# Design review: a nanobody against FRMD4A

The target is human FERM domain-containing protein 4A (FRMD4A).

Target sequence: RRCQVHLLDDRKLELLVQPKLLAKELLDLVASHFNLKEKEYFGIAFTDETGHLNWLQLDRRVLEHDFPKKSGPVVLYFCVRFYIESISYLKDNATIELFFLNAKSCIYKELIDVDSEVVFELASYILQEAKGDFSSNEVVRSDLKKLPALPTQALKEHPSLAYCEDRVIEHYKKLNGQTRGQAIVNYMSIVESLPTYGVHYYAVKDKQGIPWWLGLSYKGIFQYDYHDKVKPRKIFQWRQLENLYFREKKFSVEVHDPRRASVTRRTFGHSGIAVHTWYACPALIKSIWAMAISQHQFYLDRK

Its binding site combines an exposed strand with neighbouring strands, loops and helices. The nanobody engages it mainly through its third complementarity-determining region, CDR3.

Starting nanobody: DVQLVESGGGLVQPGGSLRLSCAASGFTFSSYIVGWFRQAPGKEREFIGAISGSGGSTYYAVSEKGRFTISRDNSKNTLYLQMNSLRPEDTAVYYCAKSDYQDIHRMGRRIQRMDVWGQGTLVTVSS

Folding the sequences together gives this model.
Amino acid sequence: RRCQVHLLDDRKLELLVQPKLLAKELLDLVASHFNLKEKEYFGIAFTDETGHLNWLQLDRRVLEHDFPKKSGPVVLYFCVRFYIESISYLKDNATIELFFLNAKSCIYKELIDVDSEVVFELASYILQEAKGDFSSNEVVRSDLKKLPALPTQALKEHPSLAYCEDRVIEHYKKLNGQTRGQAIVNYMSIVESLPTYGVHYYAVKDKQGIPWWLGLSYKGIFQYDYHDKVKPRKIFQWRQLENLYFREKKFSVEVHDPRRASVTRRTFGHSGIAVHTWYACPALIKSIWAMAISQHQFYLDRK
Amino acid sequence: DVQLVESGGGLVQPGGSLRLSCAASGFTFSSYIVGWFRQAPGKEREFIGAISGSGGSTYYAVSEKGRFTISRDNSKNTLYLQMNSLRPEDTAVYYCAKSDYQDIHRMGRRIQRMDVWGQGTLVTVSS
Repeated sequence: RRCQVHLLDDRKLELLVQPKLLAKELLDLVASHFNLKEKEYFGIAFTDETGHLNWLQLDRRVLEHDFPKKSGPVVLYFCVRFYIESISYLKDNATIELFFLNAKSCIYKELIDVDSEVVFELASYILQEAKGDFSSNEVVRSDLKKLPALPTQALKEHPSLAYCEDRVIEHYKKLNGQTRGQAIVNYMSIVESLPTYGVHYYAVKDKQGIPWWLGLSYKGIFQYDYHDKVKPRKIFQWRQLENLYFREKKFSVEVHDPRRASVTRRTFGHSGIAVHTWYACPALIKSIWAMAISQHQFYLDRK
Repeated sequence: DVQLVESGGGLVQPGGSLRLSCAASGFTFSSYIVGWFRQAPGKEREFIGAISGSGGSTYYAVSEKGRFTISRDNSKNTLYLQMNSLRPEDTAVYYCAKSDYQDIHRMGRRIQRMDVWGQGTLVTVSS
């Protein structure tokens, strides 16, 4: 089957995938393209018929996943699957650069909630990384037209493109003498502090049918009001979880509460345990289940 | 209509072996986690182990490591517990149980959440 793998640098790999090819083997092929050794942070994703992002299961065959029934190649995405607290924990420059490319893409595509002045500062690091030190206002304005540095929403919040460019220039002039590597580190330090960075969001419902966002990250499982992906309503740290369960359309977590363990009549089922349940279509629930297990195992293996 | 019926209990000498069965009816057996618990006289009900709906994952209490084996046959709607190297402290009523979930990822050591229980079968380990 023909497949297109969209890469983090806007390039695509065209591949003829054989029926026996495992998802892990496909990830290995893509990783070798970048000389990437730290493959554990990355995965291959696709969009299902319902528009939801799903991840290839590394121990399954690529063609056994439920892709949309469309003519043409299967569209796949090489993405960061497992985020970390800081790129300082990464061992190889190839890995750091892919995280940087991923962060730039998330900011430009407006997937991360970020204030305009922070966007202007981030754009200055993009310029420093790509072009080196500030030279002139005219060069910067030309470069900003060519680089995906300023997302549309940030531009619309201000009186003119020139104003936004001037703010970027103000930040950029301060960076004189920074190396490419320092610019990447400074960019990532800012992005890693943003509350929506490193969270995999899933649209779910509660038992009453009320919509929520469920966020999965290295910090745990977060529940957000559907209108607010920034401030979680509930936080379930991985160490607080006793068990994860799923069946068909539901995903549940058990949270151990030691303060409630003193309630003697509830030794089984309910004693010291709170259960939280979310609903979505079976395909999305399986994706949440697989991601939750993977995030939990990844976090525990690192600590 | 949901029923779990244990069988195979009885008297056995220390060091002996015993295989318990749990016949399930009234639900789609393969869609649910099932497991074994036991309760010795005067003690709390104790988790032994559980098995996912498909049978692909098994989960055991640490204390039963290596002596007990859980299996299921979804074509016969039956859960099994093979017990080897039995000791007098294994004397208890053994229960099978069903959860409302197909699979679990166990992070802690707490007892599995179960919603339907069998009536139990007595195992006595004595000289």

Numbering runs sequentially along each chain, not by an antibody scheme. Binder residues 102 to 108 form backbone hydrogen bonds with target Phe246, Leu244 and Glu242. All structures and outcomes here are model predictions, and none has been tested experimentally. Each candidate is built from and compared with the reference, the best design so far.

## The CDR3 tip and the target helices

The first candidate has tyrosine in place of both His105 and Gly108. The histidine lies against target Leu244, Trp289, Ile293 and His296, while the glycine pairs with the backbone of target Glu242. Predicted affinity falls sharply, and the reference stands. No reliable pose emerges. A ring may not fit where glycine sits so near the strand, but the two edits cannot be separated.

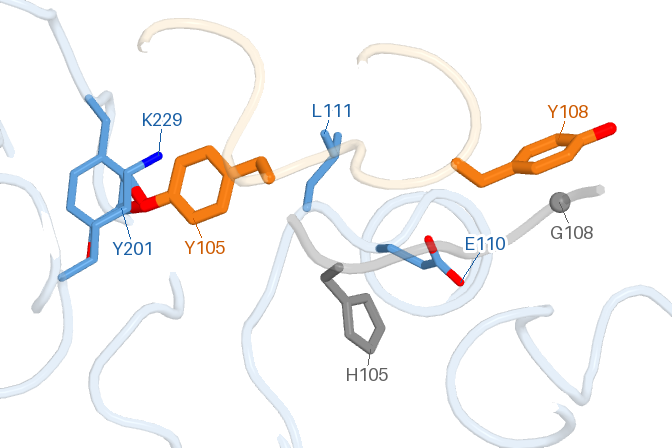
Tyrosines in place of His105 and Gly108, with the old binder laid onto the new pose, old side chains gray, new ones orange, and target Glu110, Leu111, Tyr201 and Lys229 blue. In every panel, a dashed line is a polar contact in that particular model; the description keeps to bonds found in a majority of the models.

The next combines glutamate in place of Asp100, tyrosine in place of His105, leucine in place of Met107 and valine in place of Ile111. Asp100 forms salt bridges with target Arg247 and Lys250, and His105 faces the helices. Met107 nestles among target Trp238, Leu241, Leu244 and His296, and Ile111 grazes target Asn243. The set is predicted to improve binding and becomes the reference. Tyr105 adds a hydrogen bond to target Gln297, Leu107 also reaches Asn243, and Val111 brushes Tyr245, while Glu100 loses the Arg247 salt bridge. A closer fit against the helices is plausible, though no single edit can take the credit.

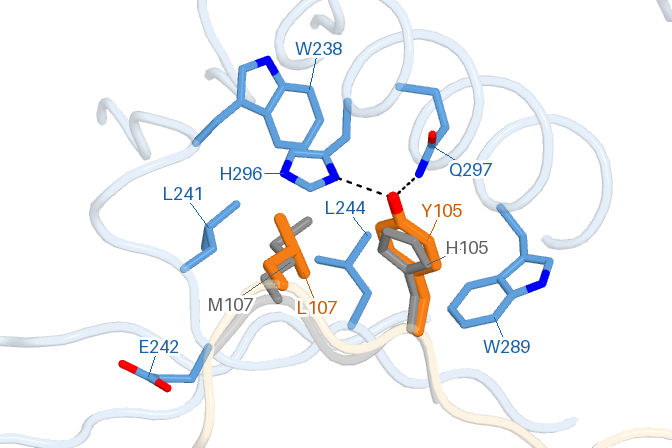
Tyrosine in place of His105 and leucine in place of Met107, with target Trp238, Leu244, Trp289, His296 and Gln297.

Another candidate puts histidine in place of Tyr105, which hydrogen-bonds to target His296 and Gln297, and asparagine in place of Gly108, the backbone partner of target Glu242. The pair is predicted to be very harmful and is dropped. The pose is again uncertain. Since the starting design docks with His105, suspicion falls on the loss of glycine.

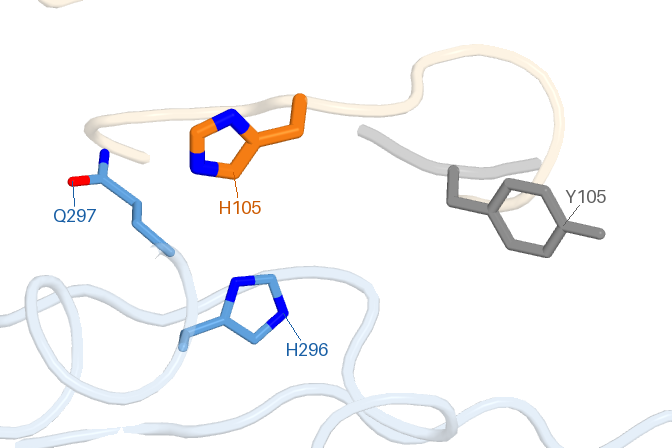
Histidine in place of Tyr105 near target His296 and Gln297, with the old binder laid onto the new pose.

## Along the target strand

Asparagine in place of Asp103 removes a charge from a residue touching target Phe246 and Trp289. It is predicted to be harmless, without a gain, so aspartate stays. Asparagine keeps the Phe246 backbone pairing but leaves Trp289. Contacts elsewhere are lost at target Arg247 and Lys250 and gained at Asn243 and Gly269, perhaps cancelling out.

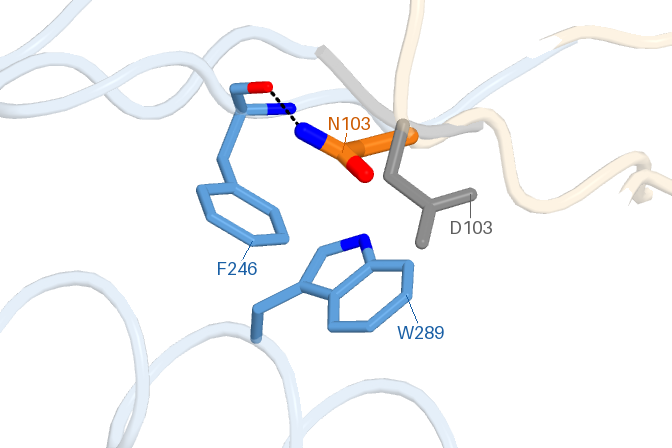
Asparagine in place of Asp103, with target Phe246 and Trp289.

Histidine in place of Tyr105 next accompanies glutamine in place of Leu107. Both outgoing residues rest on target Leu244 and His296. Predicted affinity falls steeply, and neither edit is kept. The nanobody cannot be placed with confidence. A polar amide probably suits the greasy patch around target Trp238 poorly, although the histidine may contribute.

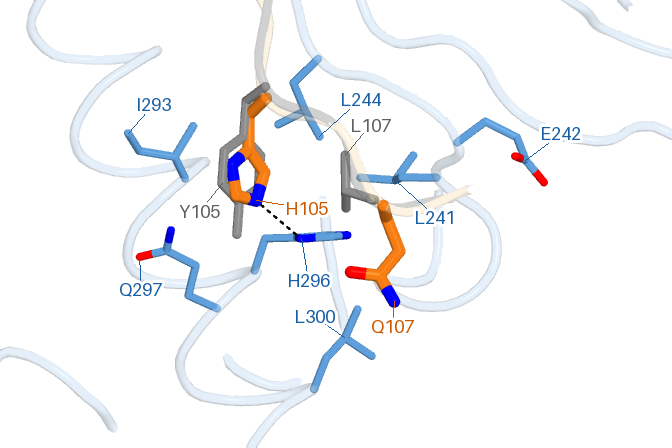
Histidine in place of Tyr105 and glutamine in place of Leu107, with target Leu241, Leu244, Ile293 and His296.

Glutamate in place of Asp103 lengthens the acid beside target Phe246 and Trp289 by one carbon. This is predicted to be helpful and is carried forward. Its partners are unchanged, so the contacts do not explain the gain.

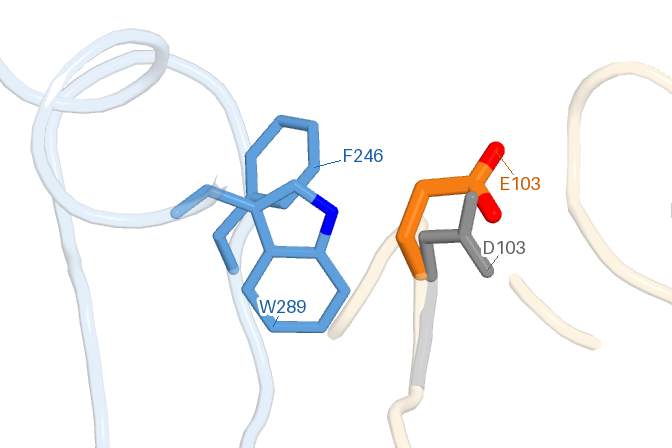
Glutamate in place of Asp103, with target Phe246 and Trp289.

Histidine in place of Gln112 alters a residue that leans on target Tyr245. Predicted affinity holds about level, and the reference stands. The ring adds a hydrogen bond to Tyr245. Binder Arg110 gains a salt bridge to target Glu242, but it and binder Arg109 lose backbone hydrogen bonds there, which may offset the gains.

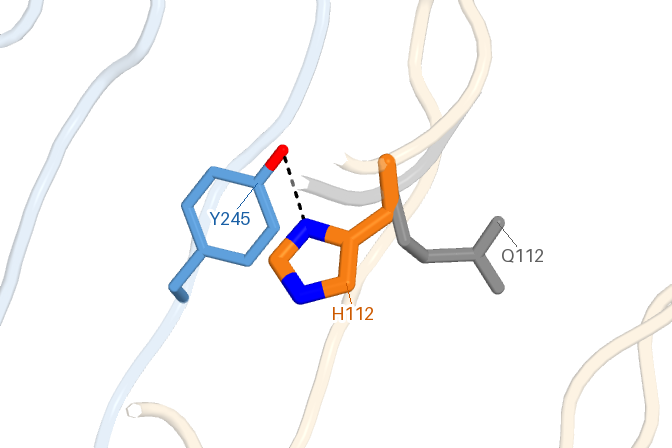
Histidine in place of Gln112, with target Tyr245.

Leucine in place of Glu103 offers a hydrocarbon where the acid meets target Phe246 and Trp289. The edit is predicted to impair binding severely and is discarded. No dependable pose results. Despite its aromatic neighbours, this position seems to need a polar end or a different shape.

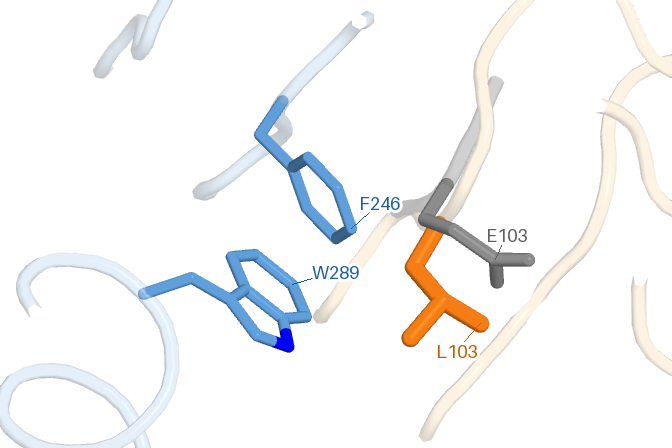
Leucine in place of Glu103, with target Phe246 and Trp289.

## The helix face and the sheet face

Phenylalanine in place of Tyr105 removes the hydroxyl from a residue that lies on the helices and hydrogen-bonds to target His296. Predicted affinity falls slightly, so tyrosine remains. The ring keeps its packing but the His296 bond disappears, suggesting that packing does most of the work and the hydroxyl adds a little.

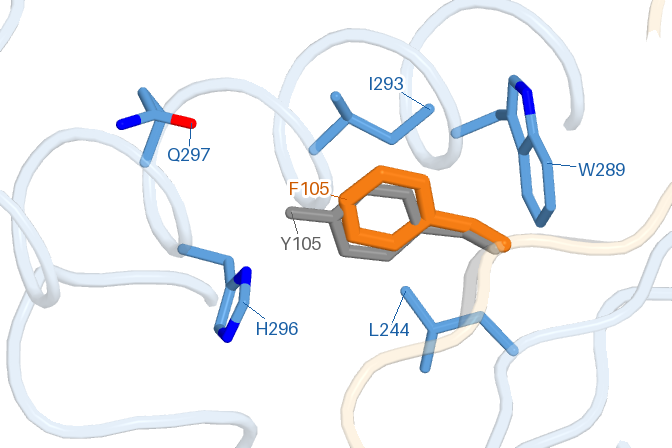
Phenylalanine in place of Tyr105, with target Leu244, Trp289, Ile293, His296 and Gln297.

Arginine in place of Gln112 puts a long, positive side chain at the contact with target Tyr245. Predicted affinity rises, and this candidate becomes the reference. Arg112 forms salt bridges with target Glu242 and Glu254, touches Ile273 and makes a backbone hydrogen bond to Tyr245. Binder Ile33 also meets Tyr245. The charge pairing probably outweighs the Glu242 contacts that binder Arg109 and Arg110 give up.

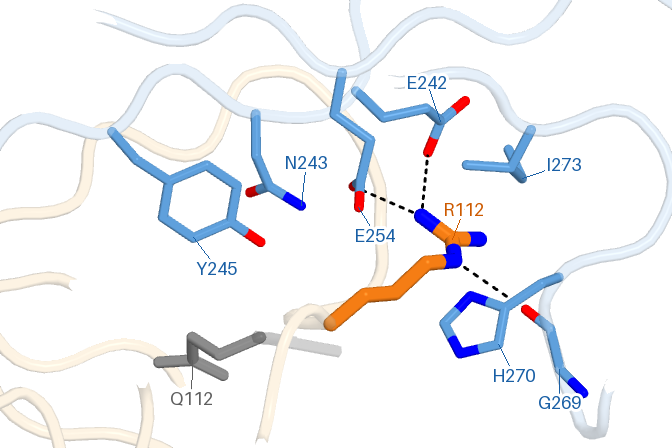
Arginine in place of Gln112, with target Glu242, Tyr245, Glu254 and Ile273.

Arginine in place of Leu107 brings the same side chain to a position among target Trp238, Leu241, Glu242 and Leu244. It is predicted to be strongly harmful, and leucine stays. The model finds no convincing pose. Burying a long, charged group in this largely hydrophobic pocket is probably costly, even with an acid nearby.

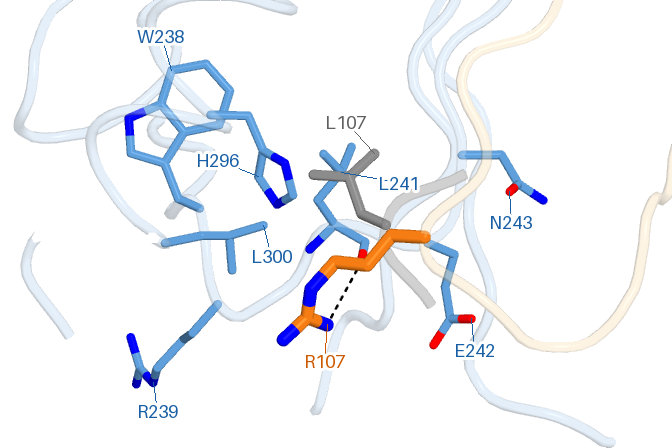
Arginine in place of Leu107, with target Trp238, Leu241, Glu242 and His296.

## Around target Tyr245 and Phe246

Asparagine in place of Glu103 shortens and neutralises the side chain against target Phe246 and Trp289. Predicted affinity falls a long way, and glutamate is retained. Local contacts persist, but binder Ile33 leaves target Tyr245 and binder Tyr105 loses its bond to target Gln297. As asparagine roughly matches aspartate in an earlier reference, length may matter more here than charge.

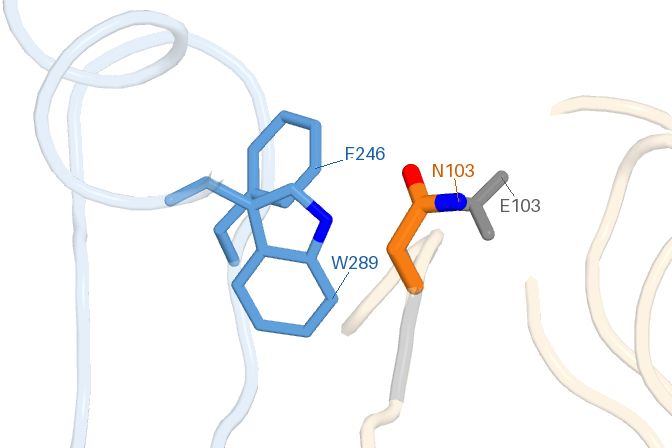
Asparagine in place of Glu103, with target Phe246 and Trp289.

A broader candidate has tryptophan in place of Tyr101, glutamate in place of Gln102, valine in place of Leu107 and tryptophan in place of Arg112. Tyr101 hydrogen-bonds to target Ser252, Gln102 rests on target Arg247, Leu107 fills the pocket and Arg112 bridges the target's acids. Together the edits are predicted to impair binding greatly, and none is kept. Glu102 holds its backbone pairing, but the Ser252 bond vanishes, Val107 falls short of target Trp238 and Leu244, and Trp112 finds no lasting partner. Any of these losses could contribute.

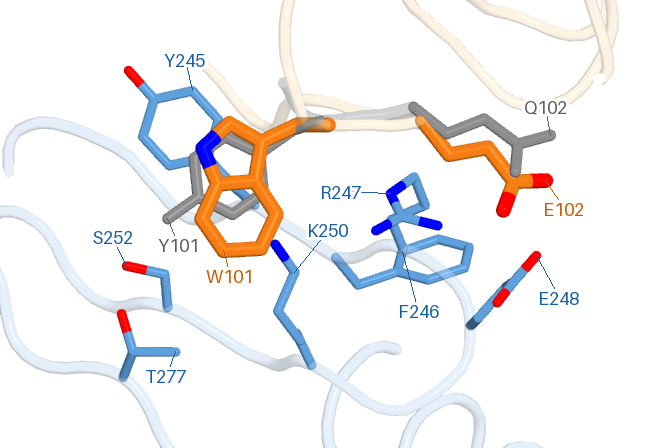
Tryptophan in place of Tyr101 and glutamate in place of Gln102, with target Tyr245, Phe246, Arg247, Lys250 and Ser252.

Isoleucine in place of Val111 enlarges a residue that only skims target Asn243 and Tyr245. It is predicted to be harmful, so valine stays. Ile111 grazes only Asn243, binder Ile33 parts from target Tyr245, and binder Tyr105 loses its bond to target Gln297. The effect may be indirect, through the shape of the loop.

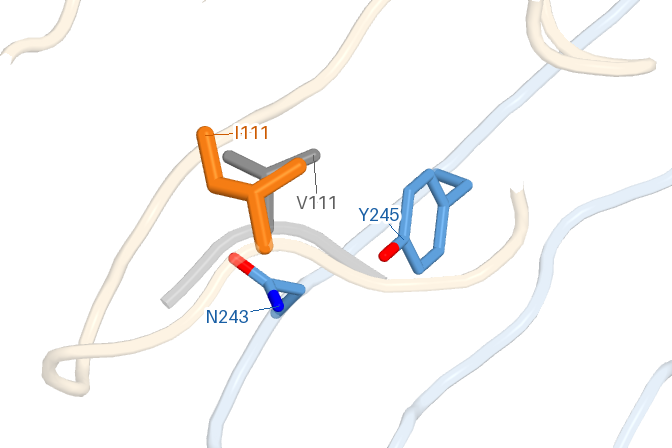
Isoleucine in place of Val111, with target Asn243 and Tyr245.

## The whole interface

The best design is the candidate that introduces Arg112, which also carries Glu100, Glu103, Tyr105, Leu107 and Val111. It is predicted to bind far better than the start, with a confidently modelled interface.

Final nanobody: DVQLVESGGGLVQPGGSLRLSCAASGFTFSSYIVGWFRQAPGKEREFIGAISGSGGSTYYAVSEKGRFTISRDNSKNTLYLQMNSLRPEDTAVYYCAKSEYQEIYRLGRRVRRMDVWGQGTLVTVSS

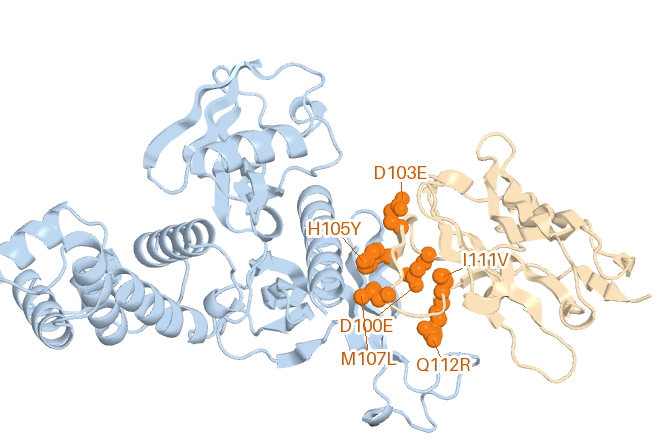
The final complex, with the target pale blue, the binder pale orange and side chains that differ from the start as orange spheres.

The predictions favor a CDR3 whose backbone pairs with target Glu242, Leu244 and Phe246. Toward the helices, they favor a long acid at binder position 103, an aromatic ring at 105, preferably tyrosine, and a leucine-sized hydrophobic side chain at 107. Across the sheet, they favor arginine at 112 to meet target Glu242 and Glu254, and valine over isoleucine at 111. Binder Glu100 by target Lys250, Tyr101 by target Ser252 and Gly108 against the strand are worth keeping, though none is varied alone. The predictions argue against leucine or a shorter side chain at 103 and arginine at 107. Less certainly, they also disfavor a polar or smaller residue at 107 and added bulk at 108.